How does a nanobody grip a helical surface where charged and polar side chains surround a few greasy ones? Burying such groups costs them their water, so the binder must offer partners in return. That is the problem posed by this site on a DUF4398 domain-containing protein from Marinobacter sp. Every structure and outcome here is a model's prediction, not a laboratory finding.

Target: MIKHKSMLYTAGITGIALSIGGCASPGERPDSDLQSAEASLQQAVAADAREYEPVLLNNAQNKVADAKSLIEREKYTEAERLLEQAAVDAQLAGARADTAKARQAVEEINSNIESLRKQMNQDQ

Starting nanobody: QVQLVESGGGLVQAGGSLRLSCAASGITVSDYYMAWYRQDPGKQRALVARINEKGSTKYDDSVKGRFTISRDNAKNTVHLQMNSLKPEDTAVYYCNAESDSELRSYWGQGTQVTVSS

Structure prediction before any mutation:
Amino acid sequence: MIKHKSMLYTAGITGIALSIGGCASPGERPDSDLQSAEASLQQAVAADAREYEPVLLNNAQNKVADAKSLIEREKYTEAERLLEQAAVDAQLAGARADTAKARQAVEEINSNIESLRKQMNQDQ
Amino acid sequence: QVQLVESGGGLVQAGGSLRLSCAASGITVSDYYMAWYRQDPGKQRALVARINEKGSTKYDDSVKGRFTISRDNAKNTVHLQMNSLKPEDTAVYYCNAESDSELRSYWGQGTQVTVSS
């Protein structure tokens, strides 16, 4: 009773291990990442990133547009990665814009103090 | 393929004028927010002037009354008329195009403006 096709089954098991490689998977459609990246862009624009961090804002916009093209071509893993980068760029643009506005407000306060100091010195 | 090409920069004495031009190809300037930004060494690009699709303009406070942004749809160009120039206006000036609906934006290579005392 020669029932052992173990060499053929072993090759089949080895072939299963080779098929575990994920390089052929297109990934899942990244709808939530798209919504998150677009929301981050809206928040950056609301924080005046167009005025204070235009390069980062524009990079994020272009990444979202590129990711939408990848989604249309069903390249979901690449689109997801690009959307994550876009969200980070947009969030950074908004945060830096807020920092720039705060620095500008401090500079205005310091300028007002200096004007008062000059006026006090002129009274002498 | 979209391209923005700035021209009109150079050296000018304080109180003088320059006219910057931005020639666009691959886009229609009336469909975009068109803008001029400036960059000082080690700093971020700062908005100088912007004109939207409807022709509405916005200016940085430091250039109001001295600079005018305009659009020539027939030539597909955007201009920045710079009058009463000051040494602090010295910078590299960039043309920018931005579309919110397409989420697309483009930058020119920049043109140097130098204002001497």

Numbering runs sequentially along each chain, without an antibody scheme. The nanobody's framework meets target Arg50, Glu51, Pro54 and Val55, while its CDR3 loop extends past target Asn58 to Asp66. Each round changes the parent sequence, the best design so far.

## Round 1

What happens with threonine in place of Leu103 and alanine in place of Arg104, both in CDR3? The variant is predicted to bind far more weakly. In the parent, Leu103 rests against target Leu41, Gln61 and Val64, while Arg104 lies on target Ala65 and pairs with Asp66. The variant has no reliable pose, and either loss could be responsible.

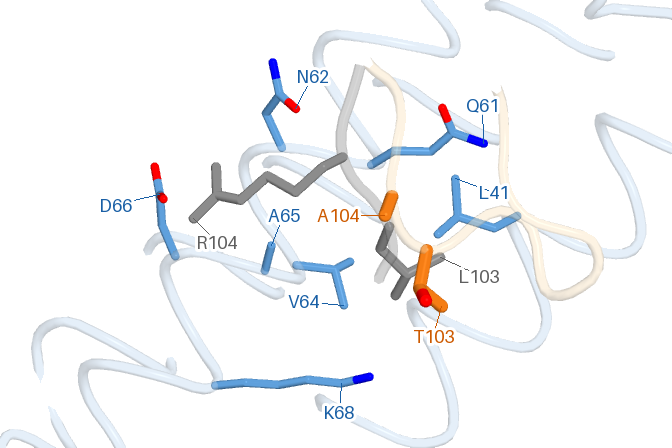
Thr103 and Ala104 near target Leu41, Gln61 and Asp66, with old side chains gray, new ones orange and target residues blue. Here and below, any dashes link polar atoms that lie close in one sampled model; the text goes by what most predictions agree on, which may be fewer bonds.

## Round 2

What about asparagine in place of CDR2's Arg50, with valine in place of Leu103? This pair comes out behind in the prediction. The binder's Arg50 lies against the target's own Arg50, despite their like charges. Neither replacement keeps a steady contact, so shortening may cost more packing than the relief from repulsion repays.

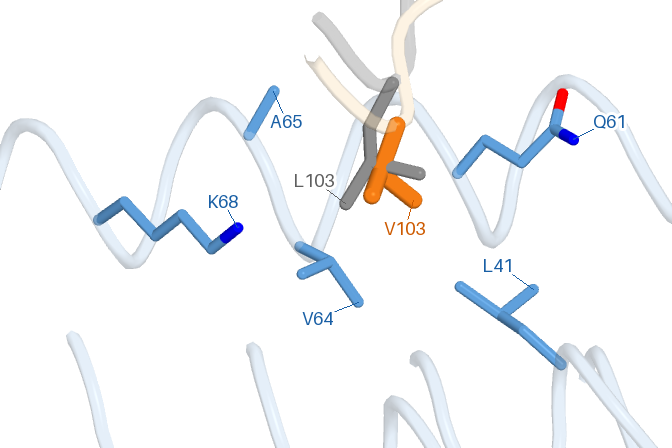
Valine at binder position 103 near target Leu41, Gln61 and Val64.

## Round 3

How does tryptophan in place of Arg104 fare alone? Predicted binding is much weaker, with no dependable pose. Tryptophan offers ample surface but cannot form arginine's salt bridge to target Asp66, which suggests that bulk is no substitute for that pairing.

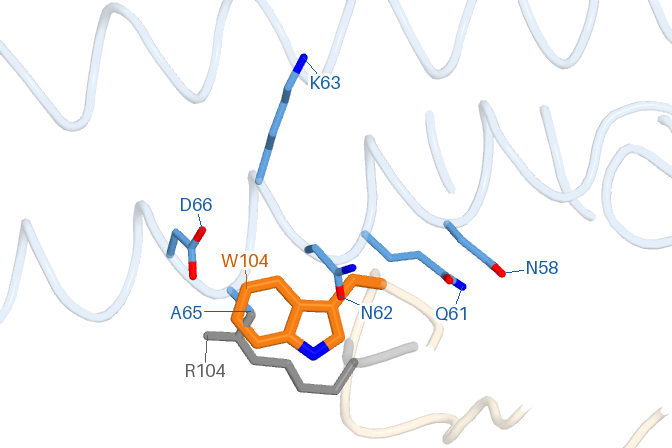
Trp104, laid onto the parent's pose, near target Ala65 and Asp66.

## Round 4

Suppose CDR3 takes glutamate in place of Asp100 and leucine in place of Arg104? The design falls far behind in the prediction and cannot be placed confidently. Glutamate retains the charge that pairs Asp100 with target Arg50, whereas leucine has none for target Asp66. That makes leucine the likelier cause, though it is not isolated.

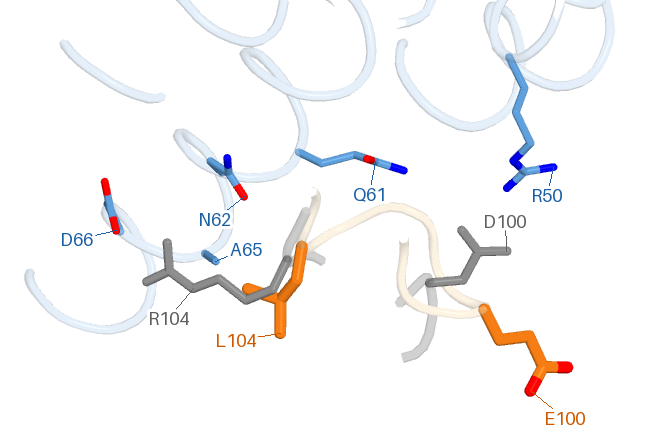
Glu100 and Leu104, overlaid on the parent's pose, near target Arg50 and Asp66.

## Round 5

What follows from aspartate in place of Asn96 and arginine in place of Ser105, at opposite ends of CDR3? The model predicts much weaker binding. Both original residues hydrogen-bond to target Asn58, and Ser105 also bonds to Asn62. Two charges now enter this neutral network, and no trustworthy pose emerges.

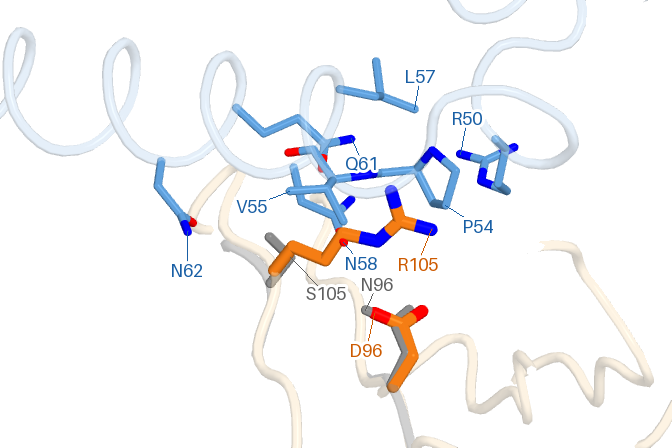
Asp96 and Arg105, superimposed on the parent's pose, near target Asn58 and Asn62.

## Round 6

And aspartate in place of Asn96 by itself? It too comes out far behind in the prediction, without a settled pose, so this change suffices for a large loss. Asparagine can donate and accept hydrogen bonds. Aspartate only accepts, and its charge is probably costly beside the uncharged target Asn58.

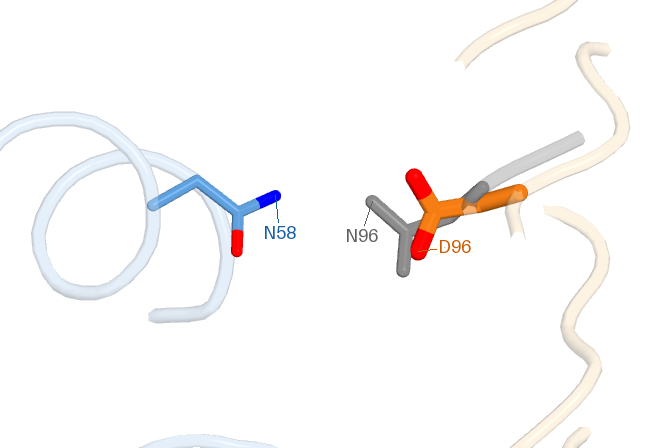
Aspartate at binder position 96 beside target Asn58.

## Round 7

What do tyrosine in place of Leu103 and lysine in place of Ser105 do together? They give far weaker predicted binding. A larger ring replaces the leucine on target Leu41, and a long, charged chain replaces the serine against target Asn58. With the pose uncertain, contacts cannot separate their effects.

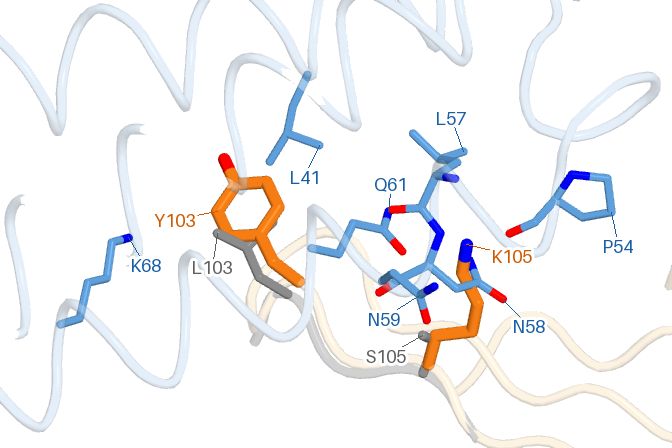
Tyr103 and Lys105, laid onto the parent's pose, near target Leu41, Asn58 and Gln61.

## Round 8

What if the only change is tyrosine in place of Leu103? The variant is predicted to bind far more tightly and becomes the parent sequence. Tyrosine keeps leucine's contacts with target Leu41, Gln61 and Val64, extends to Glu38, Ala65 and Lys68, and hydrogen-bonds to Glu38. A broad ring with a polar tip seems well suited to a greasy patch with a charged rim. This also identifies Lys105 as the damaging change in round 7.

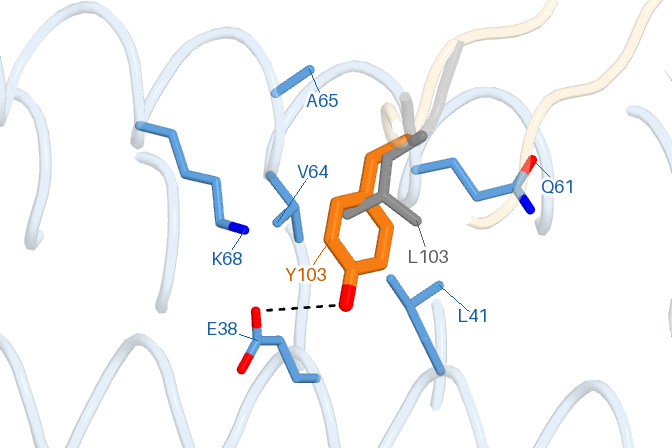
Tyr103 among target Glu38, Leu41, Gln61, Val64, Ala65 and Lys68.

## Round 9

How do glutamate in place of Asn96 and aspartate in place of CDR3's Glu102 perform? Predicted binding weakens. Glu96 still hydrogen-bonds to target Asn58, but framework Trp107 loses its own bond to that residue. Position 102 only grazes target Ala65 either way, so an acid at 96 is again the suspect, perhaps because it unsettles the network.

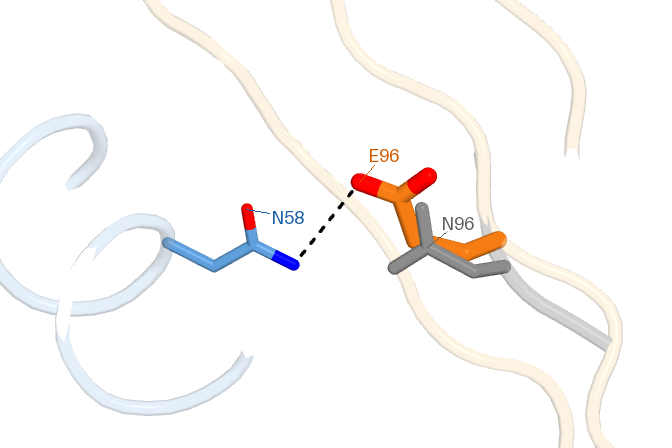
Glutamate at binder position 96 beside target Asn58.

## Round 10

Where do leucine in place of Tyr103 and lysine in place of Arg104 leave us? Far behind in the prediction, with no reliable pose. Leucine gives up the ring's reach to target Glu38 and Lys68. Lysine keeps a positive charge for target Asp66, but because the tyrosine is undone too, we cannot judge lysine alone.

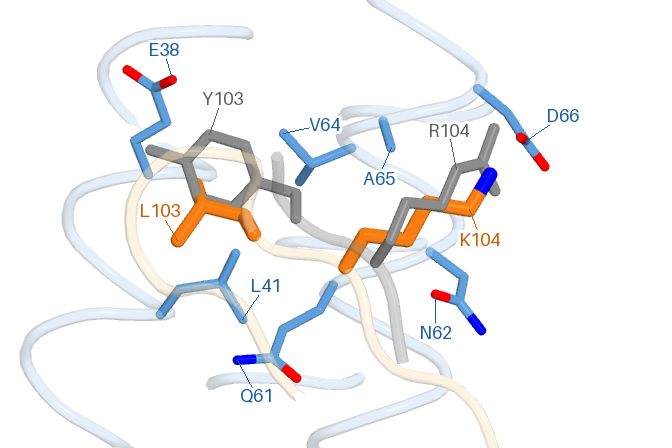
Leu103 and Lys104 near target Glu38, Leu41 and Asp66.

## Round 11

What is the effect of threonine in place of CDR3's Glu98 and glutamine in place of Arg104? The design is expected to bind much more weakly. In the parent, Glu98 pairs with target Arg50 and hydrogen-bonds to Asn58 and Gln61. The neutral replacements can supply neither that salt bridge nor the one to target Asp66, plausibly explaining why no clear pose is found.

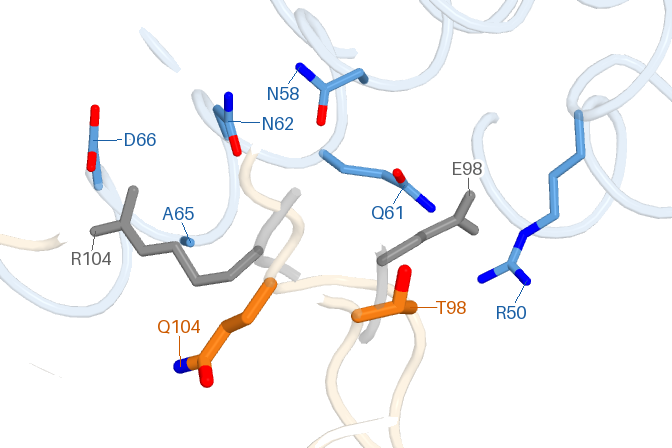
Thr98 and Gln104 near target Arg50, Gln61 and Asp66.

## Round 12

What about isoleucine in place of both Tyr33 in CDR1 and Thr57 in CDR2? This variant comes out ahead in the prediction and is carried forward. Neither original residue touches the target steadily. Ile33 brushes target Arg50, while Ile57 has no lasting contact. The close approach between binder Arg50 and target Arg50 disappears, possibly easing repulsion, but neither change can be credited alone.

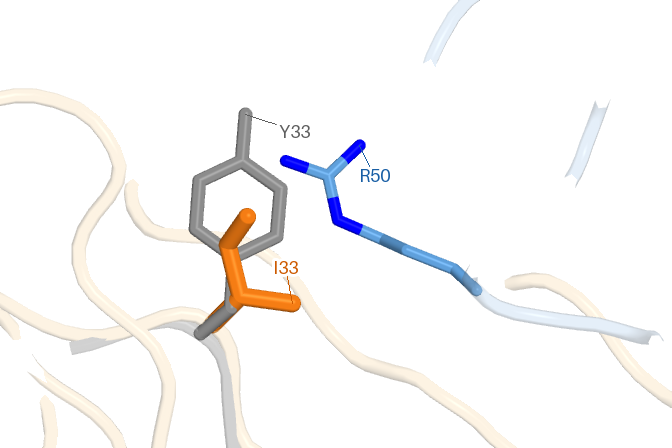
Isoleucine at binder position 33 near target Arg50.

## Round 13

How does the loop respond to proline in place of Tyr103? Predicted binding drops sharply, and the pose becomes uncertain. Proline lacks the ring's reach across target Leu41, Val64 and Lys68. It also restricts the backbone and removes an amide hydrogen, so loop shape may suffer along with packing.

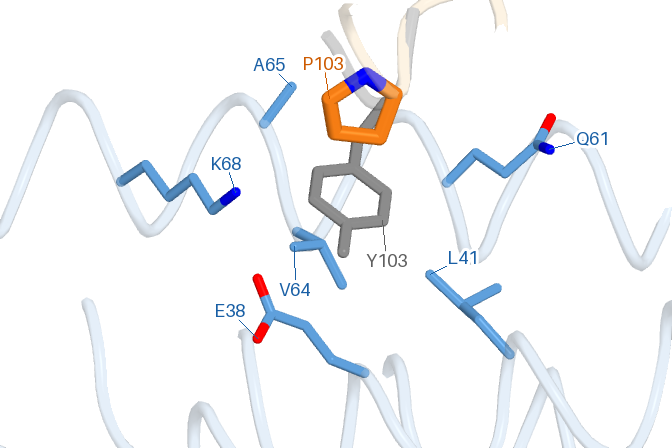
Pro103 near target Glu38, Leu41, Val64 and Lys68.

## Round 14

What comes of histidine in place of Ser99 and alanine in place of Ser105, both in CDR3? The pair is predicted to bind more tightly and joins the parent sequence. Position 99 has no steady contact before or after. Ala105 gives up serine's side-chain hydrogen bonds but still sits against target Asn58 and bonds to Asn62 through its backbone.

Meanwhile, binder Tyr103 gains a backbone-to-backbone bond with target Asn62 and loses its bond to Glu38. The loop may be settling differently, although neither change is tested separately.

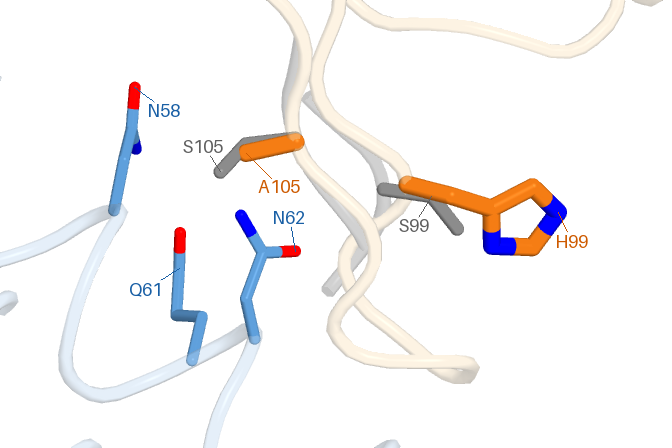
His99 and Ala105 with target Asn58, Gln61 and Asn62.

## Round 15

What happens in CDR3 with lysine in place of Ser101 and leucine in place of Glu102? Predicted binding is essentially unchanged, and the parent stays. Position 101 remains without a steady partner, and 102 still just skims target Ala65. Such peripheral side chains probably have little influence, even when their charge changes.

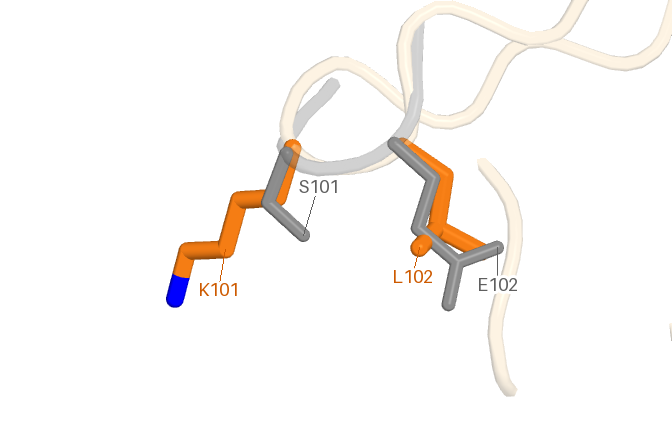
Lys101 and Leu102, with no target residue close enough to draw.

## Round 16

And tryptophan in place of Asn96, with glutamine in place of Tyr103? The prediction puts this variant far behind, with no convincing pose. Tryptophan may crowd target Asn58, where asparagine makes a hydrogen bond, and glutamine lacks tyrosine's broad face for target Leu41 and Val64. Either could account for the loss.

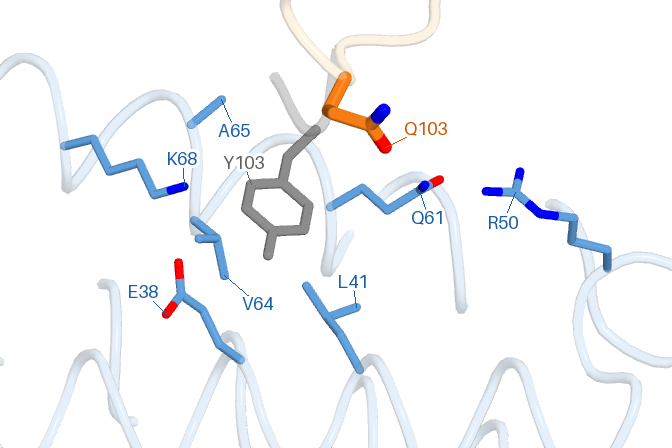
Gln103 near target Glu38, Leu41, Val64 and Lys68.

## Round 17

What results from glycine in place of Glu98 and leucine in place of Glu102? The variant is predicted to bind more weakly. Glycine loses glutamate's contacts with target Arg50 and Gln61, though His99 gains a backbone bond to Gln61. Leu102 moves from the edge of target Ala65 onto Glu38 and Leu41, which Tyr103 vacates, and binder Arg50 loses a salt bridge to target Glu51. Since Leu102 is tolerated in round 15, glycine probably drives the rearrangement.

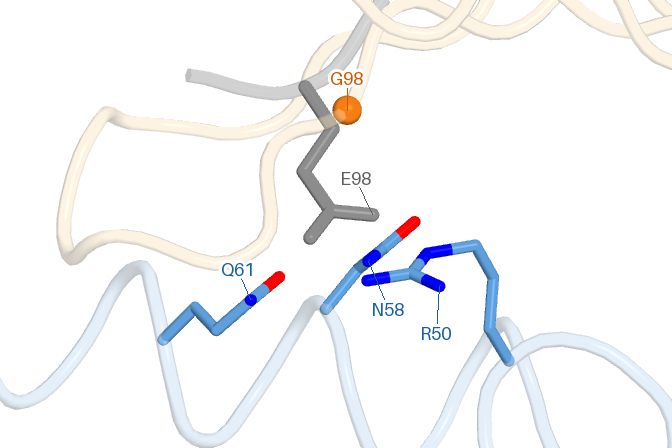
Gly98 near target Arg50, Asn58 and Gln61.

## What the target wants

The best design comes from round 14 and is far ahead of the start in the prediction. It carries Ile33, Ile57, His99, Tyr103 and Ala105.

Final nanobody: QVQLVESGGGLVQAGGSLRLSCAASGITVSDYIMAWYRQDPGKQRALVARINEKGSIKYDDSVKGRFTISRDNAKNTVHLQMNSLKPEDTAVYYCNAEHDSEYRAYWGQGTQVTVSS

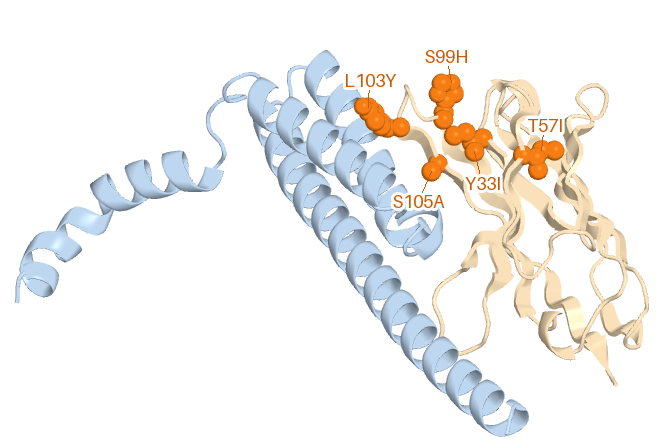
The final complex, with the target pale blue, the binder pale orange and changed side chains as orange spheres.

The predictions favor tyrosine at binder position 103, spread over target Leu41, Val64 and their polar rim. Packing appears to matter more than its bond to target Glu38, which the best design lacks. They also favor Arg104 opposite target Asp66, Glu98 opposite target Arg50, and, around target Asn58, a neutral amide at 96 and a small residue at 105.

Framework Tyr37, Arg45, Leu47 and Trp107, never varied here, cover the target's Arg50 to Asn58 stretch, while binder Arg50 and Lys58 pair with target Glu51.

The predictions argue against acids at 96, long positive side chains at 105, smaller residues at 103, and giving up the charge at 98 or 104, though several of these warnings rest on paired changes.